Scientist: The target is a bacterial 4-fold beta flower domain-containing protein: METILYNKKGEPVAYLTSDFRETIYLWEGVPVGYMHEGEHVYGINGRHLGWFKDDIFYNNEGERIGFTFSTCPVSVAKRPAKGNKSFADEPRPRWSVPPSPNFGFKIAEGELSDLLKEGLVSRQKKYPGKEEPHEKKS

The starting nanobody is: QVQLQESGGGLVQAGGSLRLSCAASGNINSNWNFGWYRQAPGKEREFVAGIDWGGTSYADSVKGRFTISRDNAKNTVYLQMNSLKPEDTAVYYCAALHSTSTTAYWGQGTQVTVSS

Predicted complex (target, then binder):
Amino acid sequence: METILYNKKGEPVAYLTSDFRETIYLWEGVPVGYMHEGEHVYGINGRHLGWFKDDIFYNNEGERIGFTFSTCPVSVAKRPAKGNKSFADEPRPRWSVPPSPNFGFKIAEGELSDLLKEGLVSRQKKYPGKEEPHEKKS
Amino acid sequence: QVQLQESGGGLVQAGGSLRLSCAASGNINSNWNFGWYRQAPGKEREFVAGIDWGGTSYADSVKGRFTISRDNAKNTVYLQMNSLKPEDTAVYYCAALHSTSTTAYWGQGTQVTVSS
């Protein structure tokens, strides 16, 4: 079963799968991160994005930024159809775990989708006139 | 290990005020964070306000009308609710969280009814 992640406005933004990697996908199907050791959330790029504990996603400052149905601070919105899952890139080596923050009830000012997108592998800046040099012929 | 008891609910006319109290028992100190939630009939529980050691936060629907505060000497957290509207009608719950934990303790709730 999938765990839906809602933002502070009750909108479905992402979901956590029960695959062997425990991958987190944006609603449109883009993999952005995964669970590690039951509570850490890492980006595919290896950055520590936060903590998922007791059905709340906390950022690294200990602020609440993502929620499940049972913990969402507002009523949840109707869920649209999800996009098709993309294949996840190989995860980059994990960064060191940051110190555990002071956990509380404060809701982050930032957006859940923006935090999750920080987990994407950065692409090199394209040279002028090249839009698709990265699509390798397989 | 921590028990929470809300009080101060009741019936009030729209535009009126109420102050809710949440008395905490057990080993409560400045390392504890508190929140207020509410649940209207047929609706999901929603966040109202939180007070962490460094600040407060509020749901958009209550900003400017509700104020959370705490009195550490009395182990009590308050929710001052002003300019009440019928849509504020709900059972209000206090929640507590130690700063090193994410497992919350919950009170039993207190009913607030705002008549038009």
């Amino acid at each position: 079963m999938e765990t839906i992640l809602y933002n502070k406005k009750g909108e479905p933004v992402a979901y956590l799968t029960s695959d062997f990697r425990e991958t987190i996908y944006l609603w449109e199907g883009v993999p952005v991160g995964y669970m590690h050791e039951g509570e850490h959330v890492y980006g595919i790029n290896g950055r520590h994005l936060g903590w998922f504990k007791d059905d709340i996603f906390y950022n690294n400052e200990g602020e609440r930024i993502g929620f499940t149905f049972s913990t969402c601070p507002v009523s949840v919105a109707k869920r649209p159809a999800k996009g098709n899952k993309s294949f996840a890139d190989e995860p980059r080596p994990r960064w060191s775990v940051p110190p555990s923050p002071n956990f509380g009830f404060k809701i982050a000012e930032g957006e859940l989708s923006d935090l999750l997108k920080e987990g994407l592998v950065s692409r090199q800046k394209k040279y002028p006139g090249k839009e698709e040099p990265h699509e390798k012929k397989s | 290990q921590v028990q929470l008891q809300e009080s101060g609910g009741g019936l009030v006319q729209a535009g009126g005020s109420l102050r809710l109290s949440c008395a905490a028992s057990g080993n409560i100190n400045s390392n504890w964070n508190f929140g207020w939630y509410r649940q209207a009939p047929g609706k999901e529980r929603e966040f109202v306000a939180g007070i962490d050691w460094g600040g407060t936060s509020y749901a958009d629907s209550v900003k400017g009308r509700f104020t959370i505060s705490r009195d550490n000497a009395k182990n009590t957290v308050y929710l001052q609710m002003n300019s009440l509207k019928p849509e504020d009608t709900a059972v209000y719950y206090c929640a507590a969280l130690h700063s090193t934990s994410t497992t919350a303790y919950w009170g039993q709730g207190t009913q607030v009814t705002v008549s038009s």

Where do they meet?

Colleague: With each chain numbered sequentially, the site centres on the target loop from Pro101 to Ile107, which offers exposed backbone and the rings of Phe103 and Phe105. The binder's CDR3 also reaches target Lys53, Asp54 and Tyr58, while its framework meets target Arg64, Phe69 and Pro73. All structures and binding effects here are computed, not measured.

Scientist: What do D52G and S57L do in CDR2?

Colleague: They are predicted to impair binding. Binder Asp52 hydrogen-bonds to the backbone of target Phe105 and Lys106, and binder Ser57 rests against that lysine. The candidate has no reliable pose. Losing the aspartate's bonds may matter, but the substitutions cannot be separated.

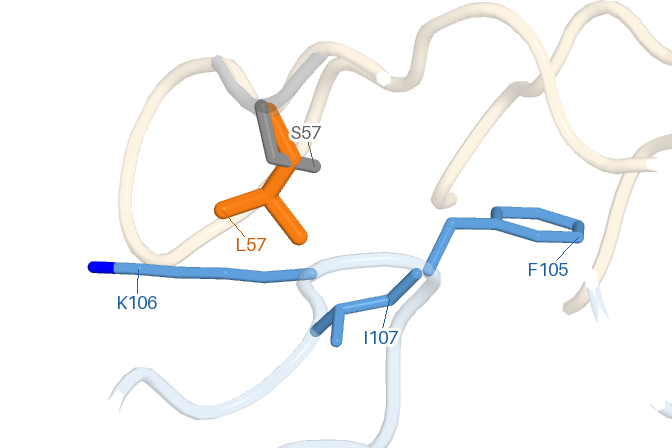
S57L overlaid on the parent's pose, with the old side chain gray, the new one orange, and target Phe105, Lys106 and Ile107 blue. The close-ups each come from a single predicted structure, whose polar contacts are dashed; the text goes by what most predictions agree on, which may be fewer bonds.

Scientist: What about G54R with S57Y?

Colleague: The modelled interface improves, and this becomes the parent sequence. Binder Gly54 has no stable contact, whereas arginine reaches the backbone of target Glu61. Binder Tyr57 lies against target Phe105 as well as Lys106. Added reach and aromatic surface may outweigh the contacts lost between binder Asn33 and target Gly104, and binder Asp52 and target Lys106.

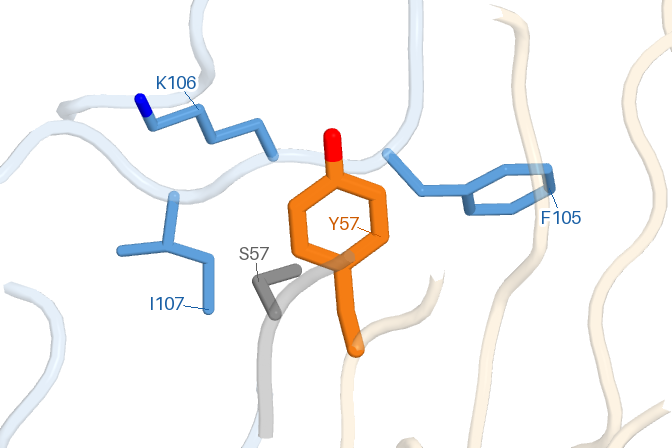
S57Y beside target Phe105, Lys106 and Ile107.

Scientist: And S99T with S101F, in CDR3?

Colleague: The pair is predicted to be harmful. Binder Thr99 keeps serine's contact with target Asn102 and backbone bond to Phe103. Binder Ser101 only grazes that phenylalanine, while its replacement makes a backbone hydrogen bond to target Lys53. These contacts do not explain the decline.

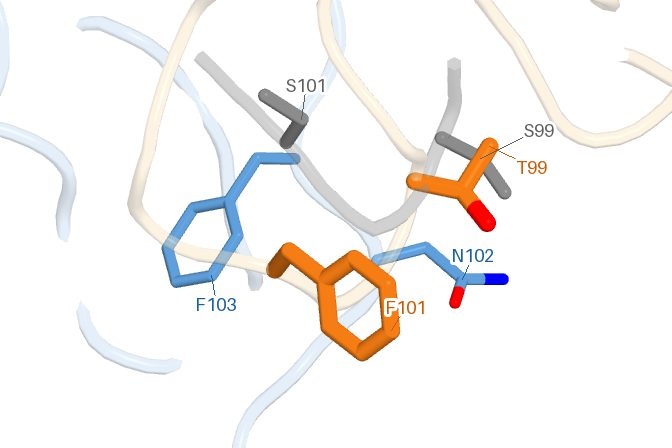
S99T and S101F beside target Asn102 and Phe103.

Scientist: How do Y57K and T102V fare?

Colleague: The modelled interface deteriorates sharply, leaving no dependable pose. Binder Thr102 sits among target Lys53, Asp54, Tyr58 and Phe103, hydrogen-bonding to the aspartate. Valine has a similar shape but lacks the hydroxyl. Y57K also trades a ring for a positive charge beside target Lys106, so either could be responsible.

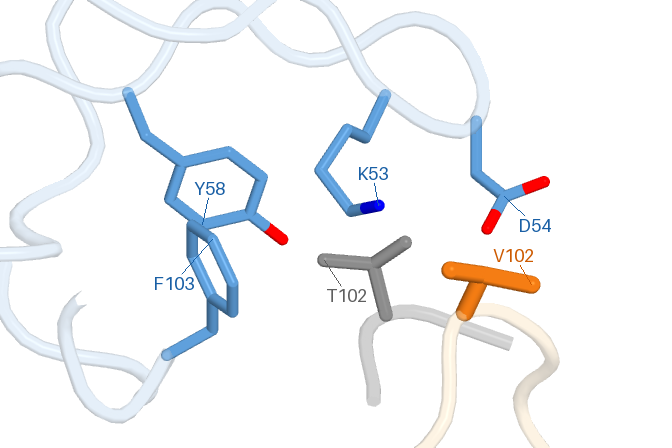
T102V overlaid on the parent's pose, among target Lys53, Asp54, Tyr58 and Phe103.

Scientist: What happens with D52Y and T103G?

Colleague: They are predicted to impair binding severely, and the candidate cannot be placed reliably. Binder Asp52 bonds to the backbone of target Phe105, and binder Thr103 holds target Asp54 through both backbone and side chain. Tyrosine may crowd the target loop, while glycine removes a hydroxyl and may loosen CDR3.

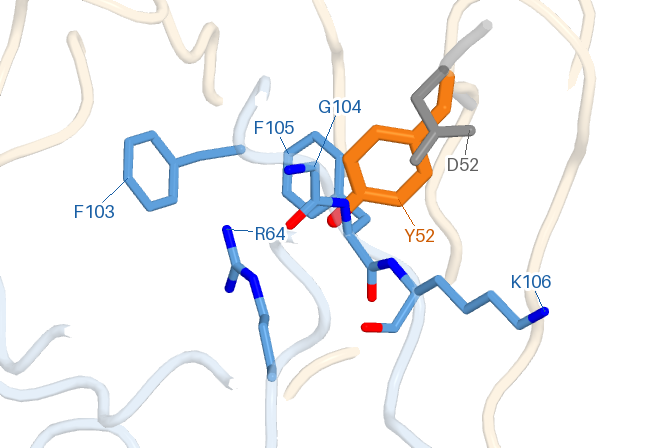
D52Y overlaid on the parent's pose, near target Arg64 and Phe103 through Lys106.

Scientist: And G50I with L97A?

Colleague: These are predicted to be very harmful, with no trustworthy pose. Gly50 in the binder's CDR2 skims target Phe105, and Leu97 in CDR3 presses against it. Isoleucine may add bulk where there is little room, while alanine would withdraw hydrophobic cover from the ring.

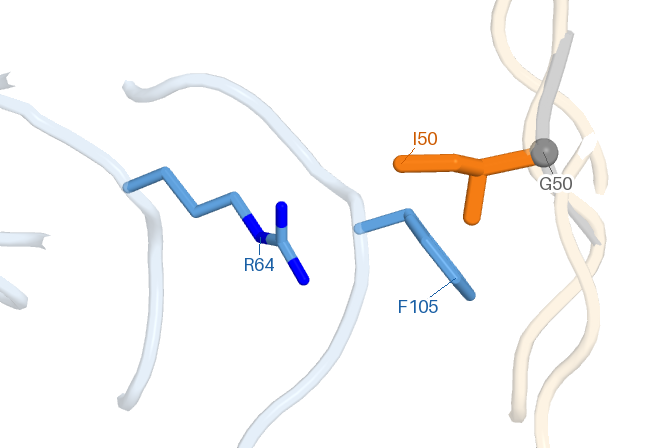
G50I overlaid on the parent's pose, near target Arg64 and Phe105.

Scientist: What do S99R and T100S do?

Colleague: They are predicted to improve binding, and both enter the parent sequence. Like serine, binder Arg99 lies against target Asn102 and pairs its backbone with Phe103. Binder position 100 still brushes target Phe103 but no longer Asn102. So little changes that the reason for the gain is unclear.

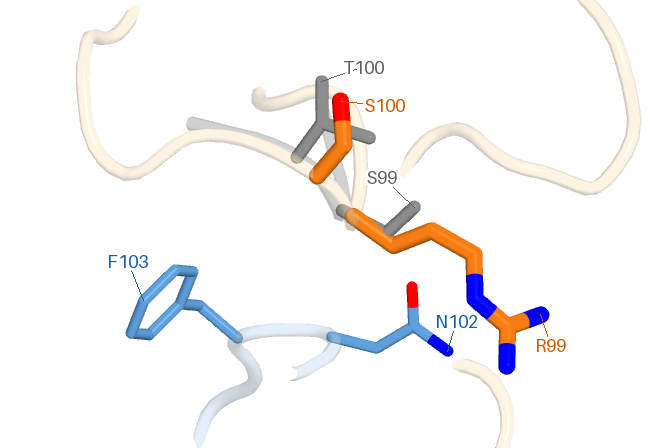
S99R and T100S beside target Asn102 and Phe103.

Scientist: And R99L with S100N, at the same positions?

Colleague: The modelled interface deteriorates greatly, and the pose becomes uncertain. Leucine could in principle keep the backbone bond to target Phe103, but may suit the polar Asn102 less well. An effect of binder Asn100 on loop shape is also possible.

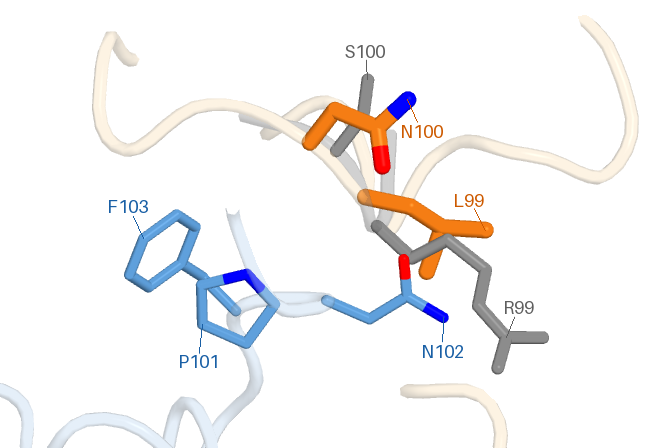
R99L and S100N beside target Pro101, Asn102 and Phe103.

Scientist: What about R54Y with Y57V?

Colleague: That pair is predicted to impair binding heavily. In the parent sequence, binder Arg54 and Tyr57 both lean on target Lys106, and the tyrosine also meets target Phe105. There is no credible new pose, but valine may be too short, and tyrosine lacks arginine's flexibility and charge.

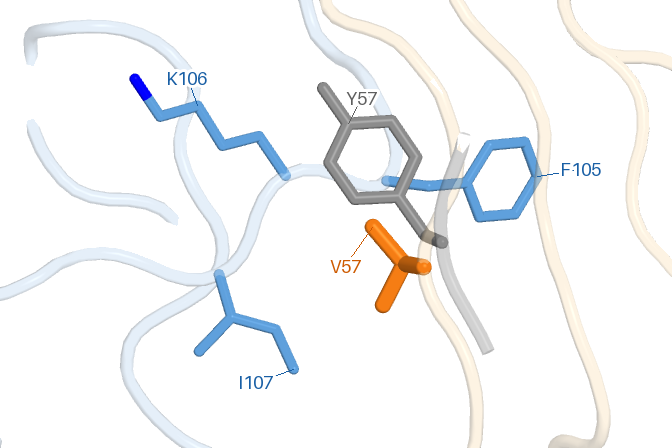
Y57V beside target Phe105, Lys106 and Ile107.

Scientist: How do W53Q and T102D fare?

Colleague: They are predicted to be very harmful, leaving the placement unresolved. Trp53 in the binder's CDR2 covers target Asn102, Phe103 and Gly104, a broad surface that glutamine probably cannot match. T102D replaces a hydrogen-bond donor to target Asp54 with a like charge, which may repel it.

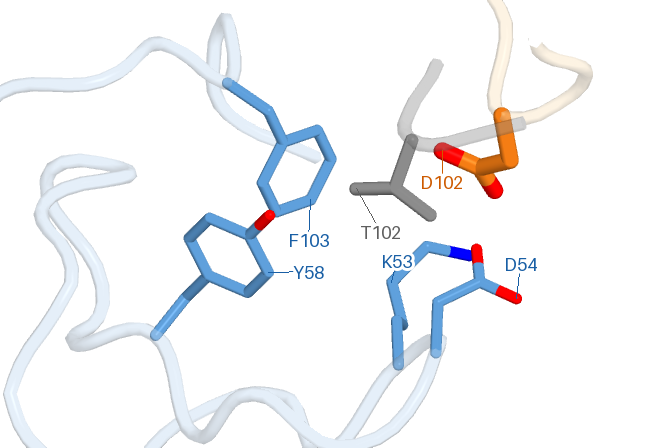
T102D overlaid on the parent's pose, among target Lys53, Asp54, Tyr58 and Phe103.

Scientist: And Y57F with R99S?

Colleague: The modelled interface improves, giving a new parent sequence. Binder Phe57 keeps contact with target Lys106 but not Phe105, and binder Ser99 preserves arginine's contacts. In the framework, Tyr37 gains a hydrogen bond to target Arg64, and Phe47 leaves target Phe105 for packing and backbone pairing with Pro73. Binder Asp52 loses its bond to target Phe105. The benefit may come from this reseating.

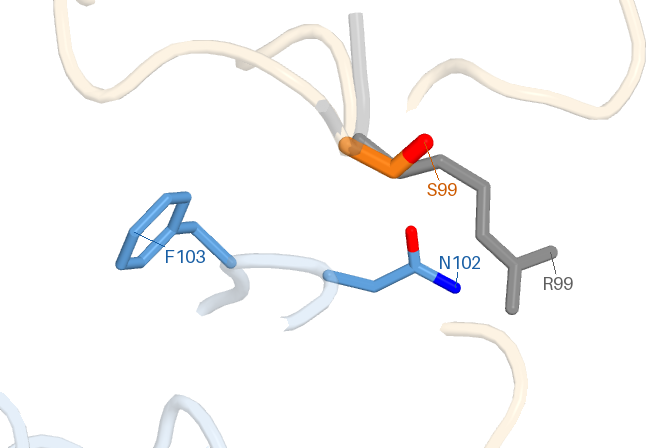
R99S beside target Asn102 and Phe103.

Scientist: What happens with L97N and S101A?

Colleague: The modelled interface deteriorates markedly. Binder Leu97 spans target Phe103, Gly104 and Phe105, and binder Ser101 grazes Phe103, but neither replacement holds a contact. Binder Phe47 and Asp52 gain contact with target Phe105, yet Tyr37 lets go of target Arg64 and Phe105, and the backbone bond to target Pro73 disappears. Polar asparagine probably suits this hydrophobic patch poorly, though alanine may contribute.

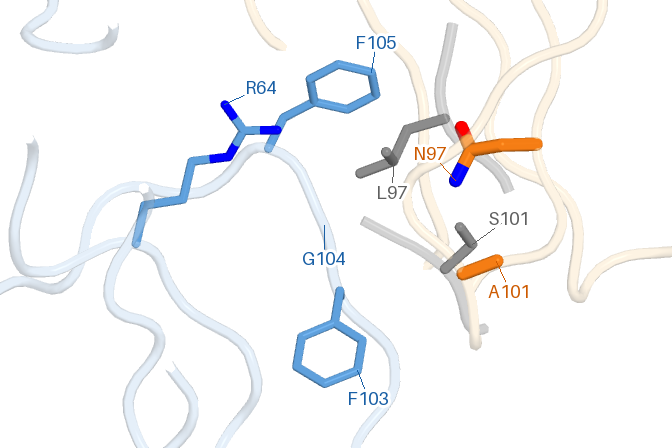
L97N and S101A near target Arg64, Phe103, Gly104 and Phe105.

Scientist: What about N33G, in CDR1, with S99R?

Colleague: Together they are predicted to be helpful, and both are carried forward. Binder Asn33 bonds to the backbone of target Phe103 and rests on Phe105, whereas glycine merely brushes the latter. Binder position 99 keeps its contacts, and Asp52 regains its bond to target Phe105. Binder Arg54 exchanges a salt bridge with target Glu63 for bonds to the backbone of Glu61 and Asn102. Glycine may give CDR2 room to settle.

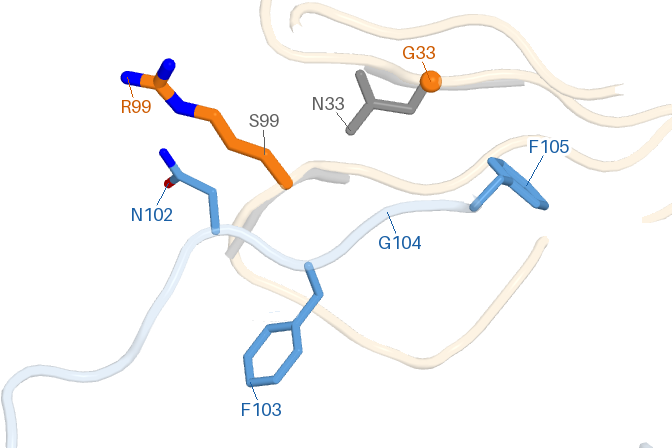
N33G and S99R beside target Asn102 through Phe105.

Scientist: And A95M with S101T, in CDR3?

Colleague: They are predicted to impair binding severely, with no reliable pose. Binder Ala95 already touches target Phe105, so methionine may overfill the space. Binder Ser101 only skims target Phe103, but threonine's part cannot be excluded.

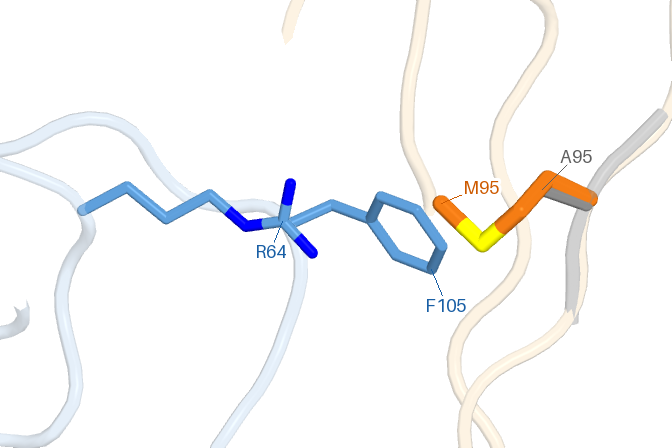
A95M overlaid on the parent's pose, near target Arg64 and Phe105.

Scientist: What do D52T and L97F do?

Colleague: The modelled interface deteriorates steeply, and the placement is uncertain. Threonine may not reach the backbone of target Phe105 as aspartate does. Binder Leu97 fits against target Gly104 and Phe105, where a rigid ring may be too large despite being hydrophobic.

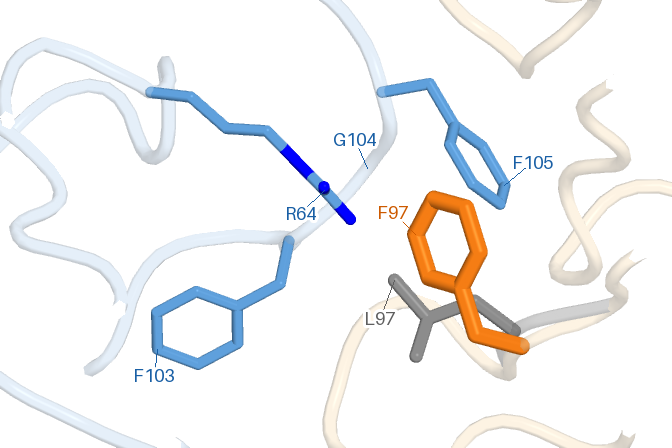
L97F overlaid on the parent's pose, near target Arg64 and Phe103 through Phe105.

Scientist: How do F34I and R99N fare?

Colleague: They are predicted to be very harmful, again without a dependable pose. Phe34 in the binder's CDR1 scarcely meets target Phe105, so its role may be to support the fold. Asparagine could in principle keep arginine's contacts with target Asn102 and Phe103, leaving the cause unclear.

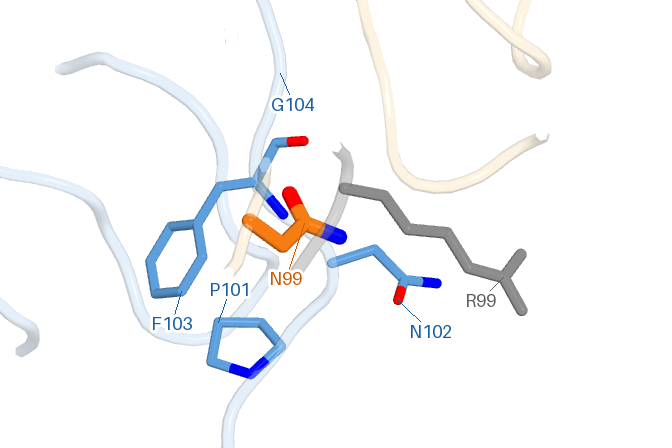
R99N overlaid on the parent's pose, beside target Pro101 through Gly104.

Scientist: Which candidate is best overall?

Colleague: The one carrying N33G, G54R, S57F, S99R and T100S relative to the start. Its interface is modelled with confidence, and the substitutions together are predicted to improve binding greatly: QVQLQESGGGLVQAGGSLRLSCAASGNINSNWGFGWYRQAPGKEREFVAGIDWRGTFYADSVKGRFTISRDNAKNTVYLQMNSLKPEDTAVYYCAALHRSSTTAYWGQGTQVTVSS

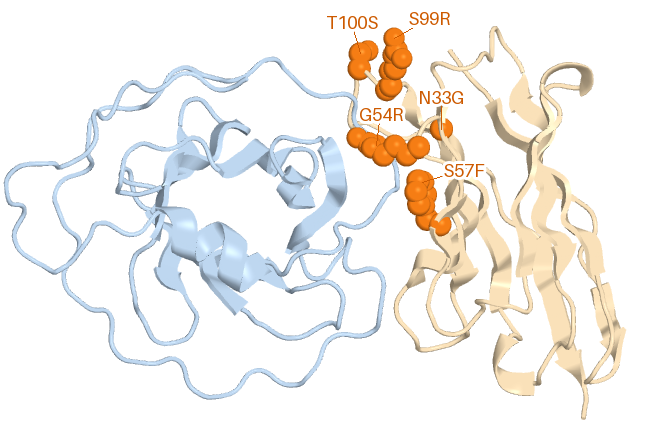
The final complex, with the target pale blue, the binder pale orange and side chains that differ from the start as orange spheres.

Scientist: So what does this target want from a binder?

Colleague: The predictions favor a close fit around target Phe105, from the binder's small Ala95, aliphatic Leu97 and aromatic Tyr37. Along the same target loop, they favor binder rings at 53 and 57, with Asp52, Arg54 and the backbone of Arg99 or Ser99 supplying hydrogen bonds. Binder Thr102 and Thr103 offer hydroxyls to target Asp54, while framework Tyr37, Glu44 and Phe47 meet target Arg64, Phe69 and Pro73, respectively.

Because the substitutions come in pairs, individual preferences remain inferences. In the binder, the predictions argue against bulk at 50 or 95, replacing Asp52 or Leu97, trading the ring at 57 for lysine or valine, and removing the hydroxyls that face target Asp54.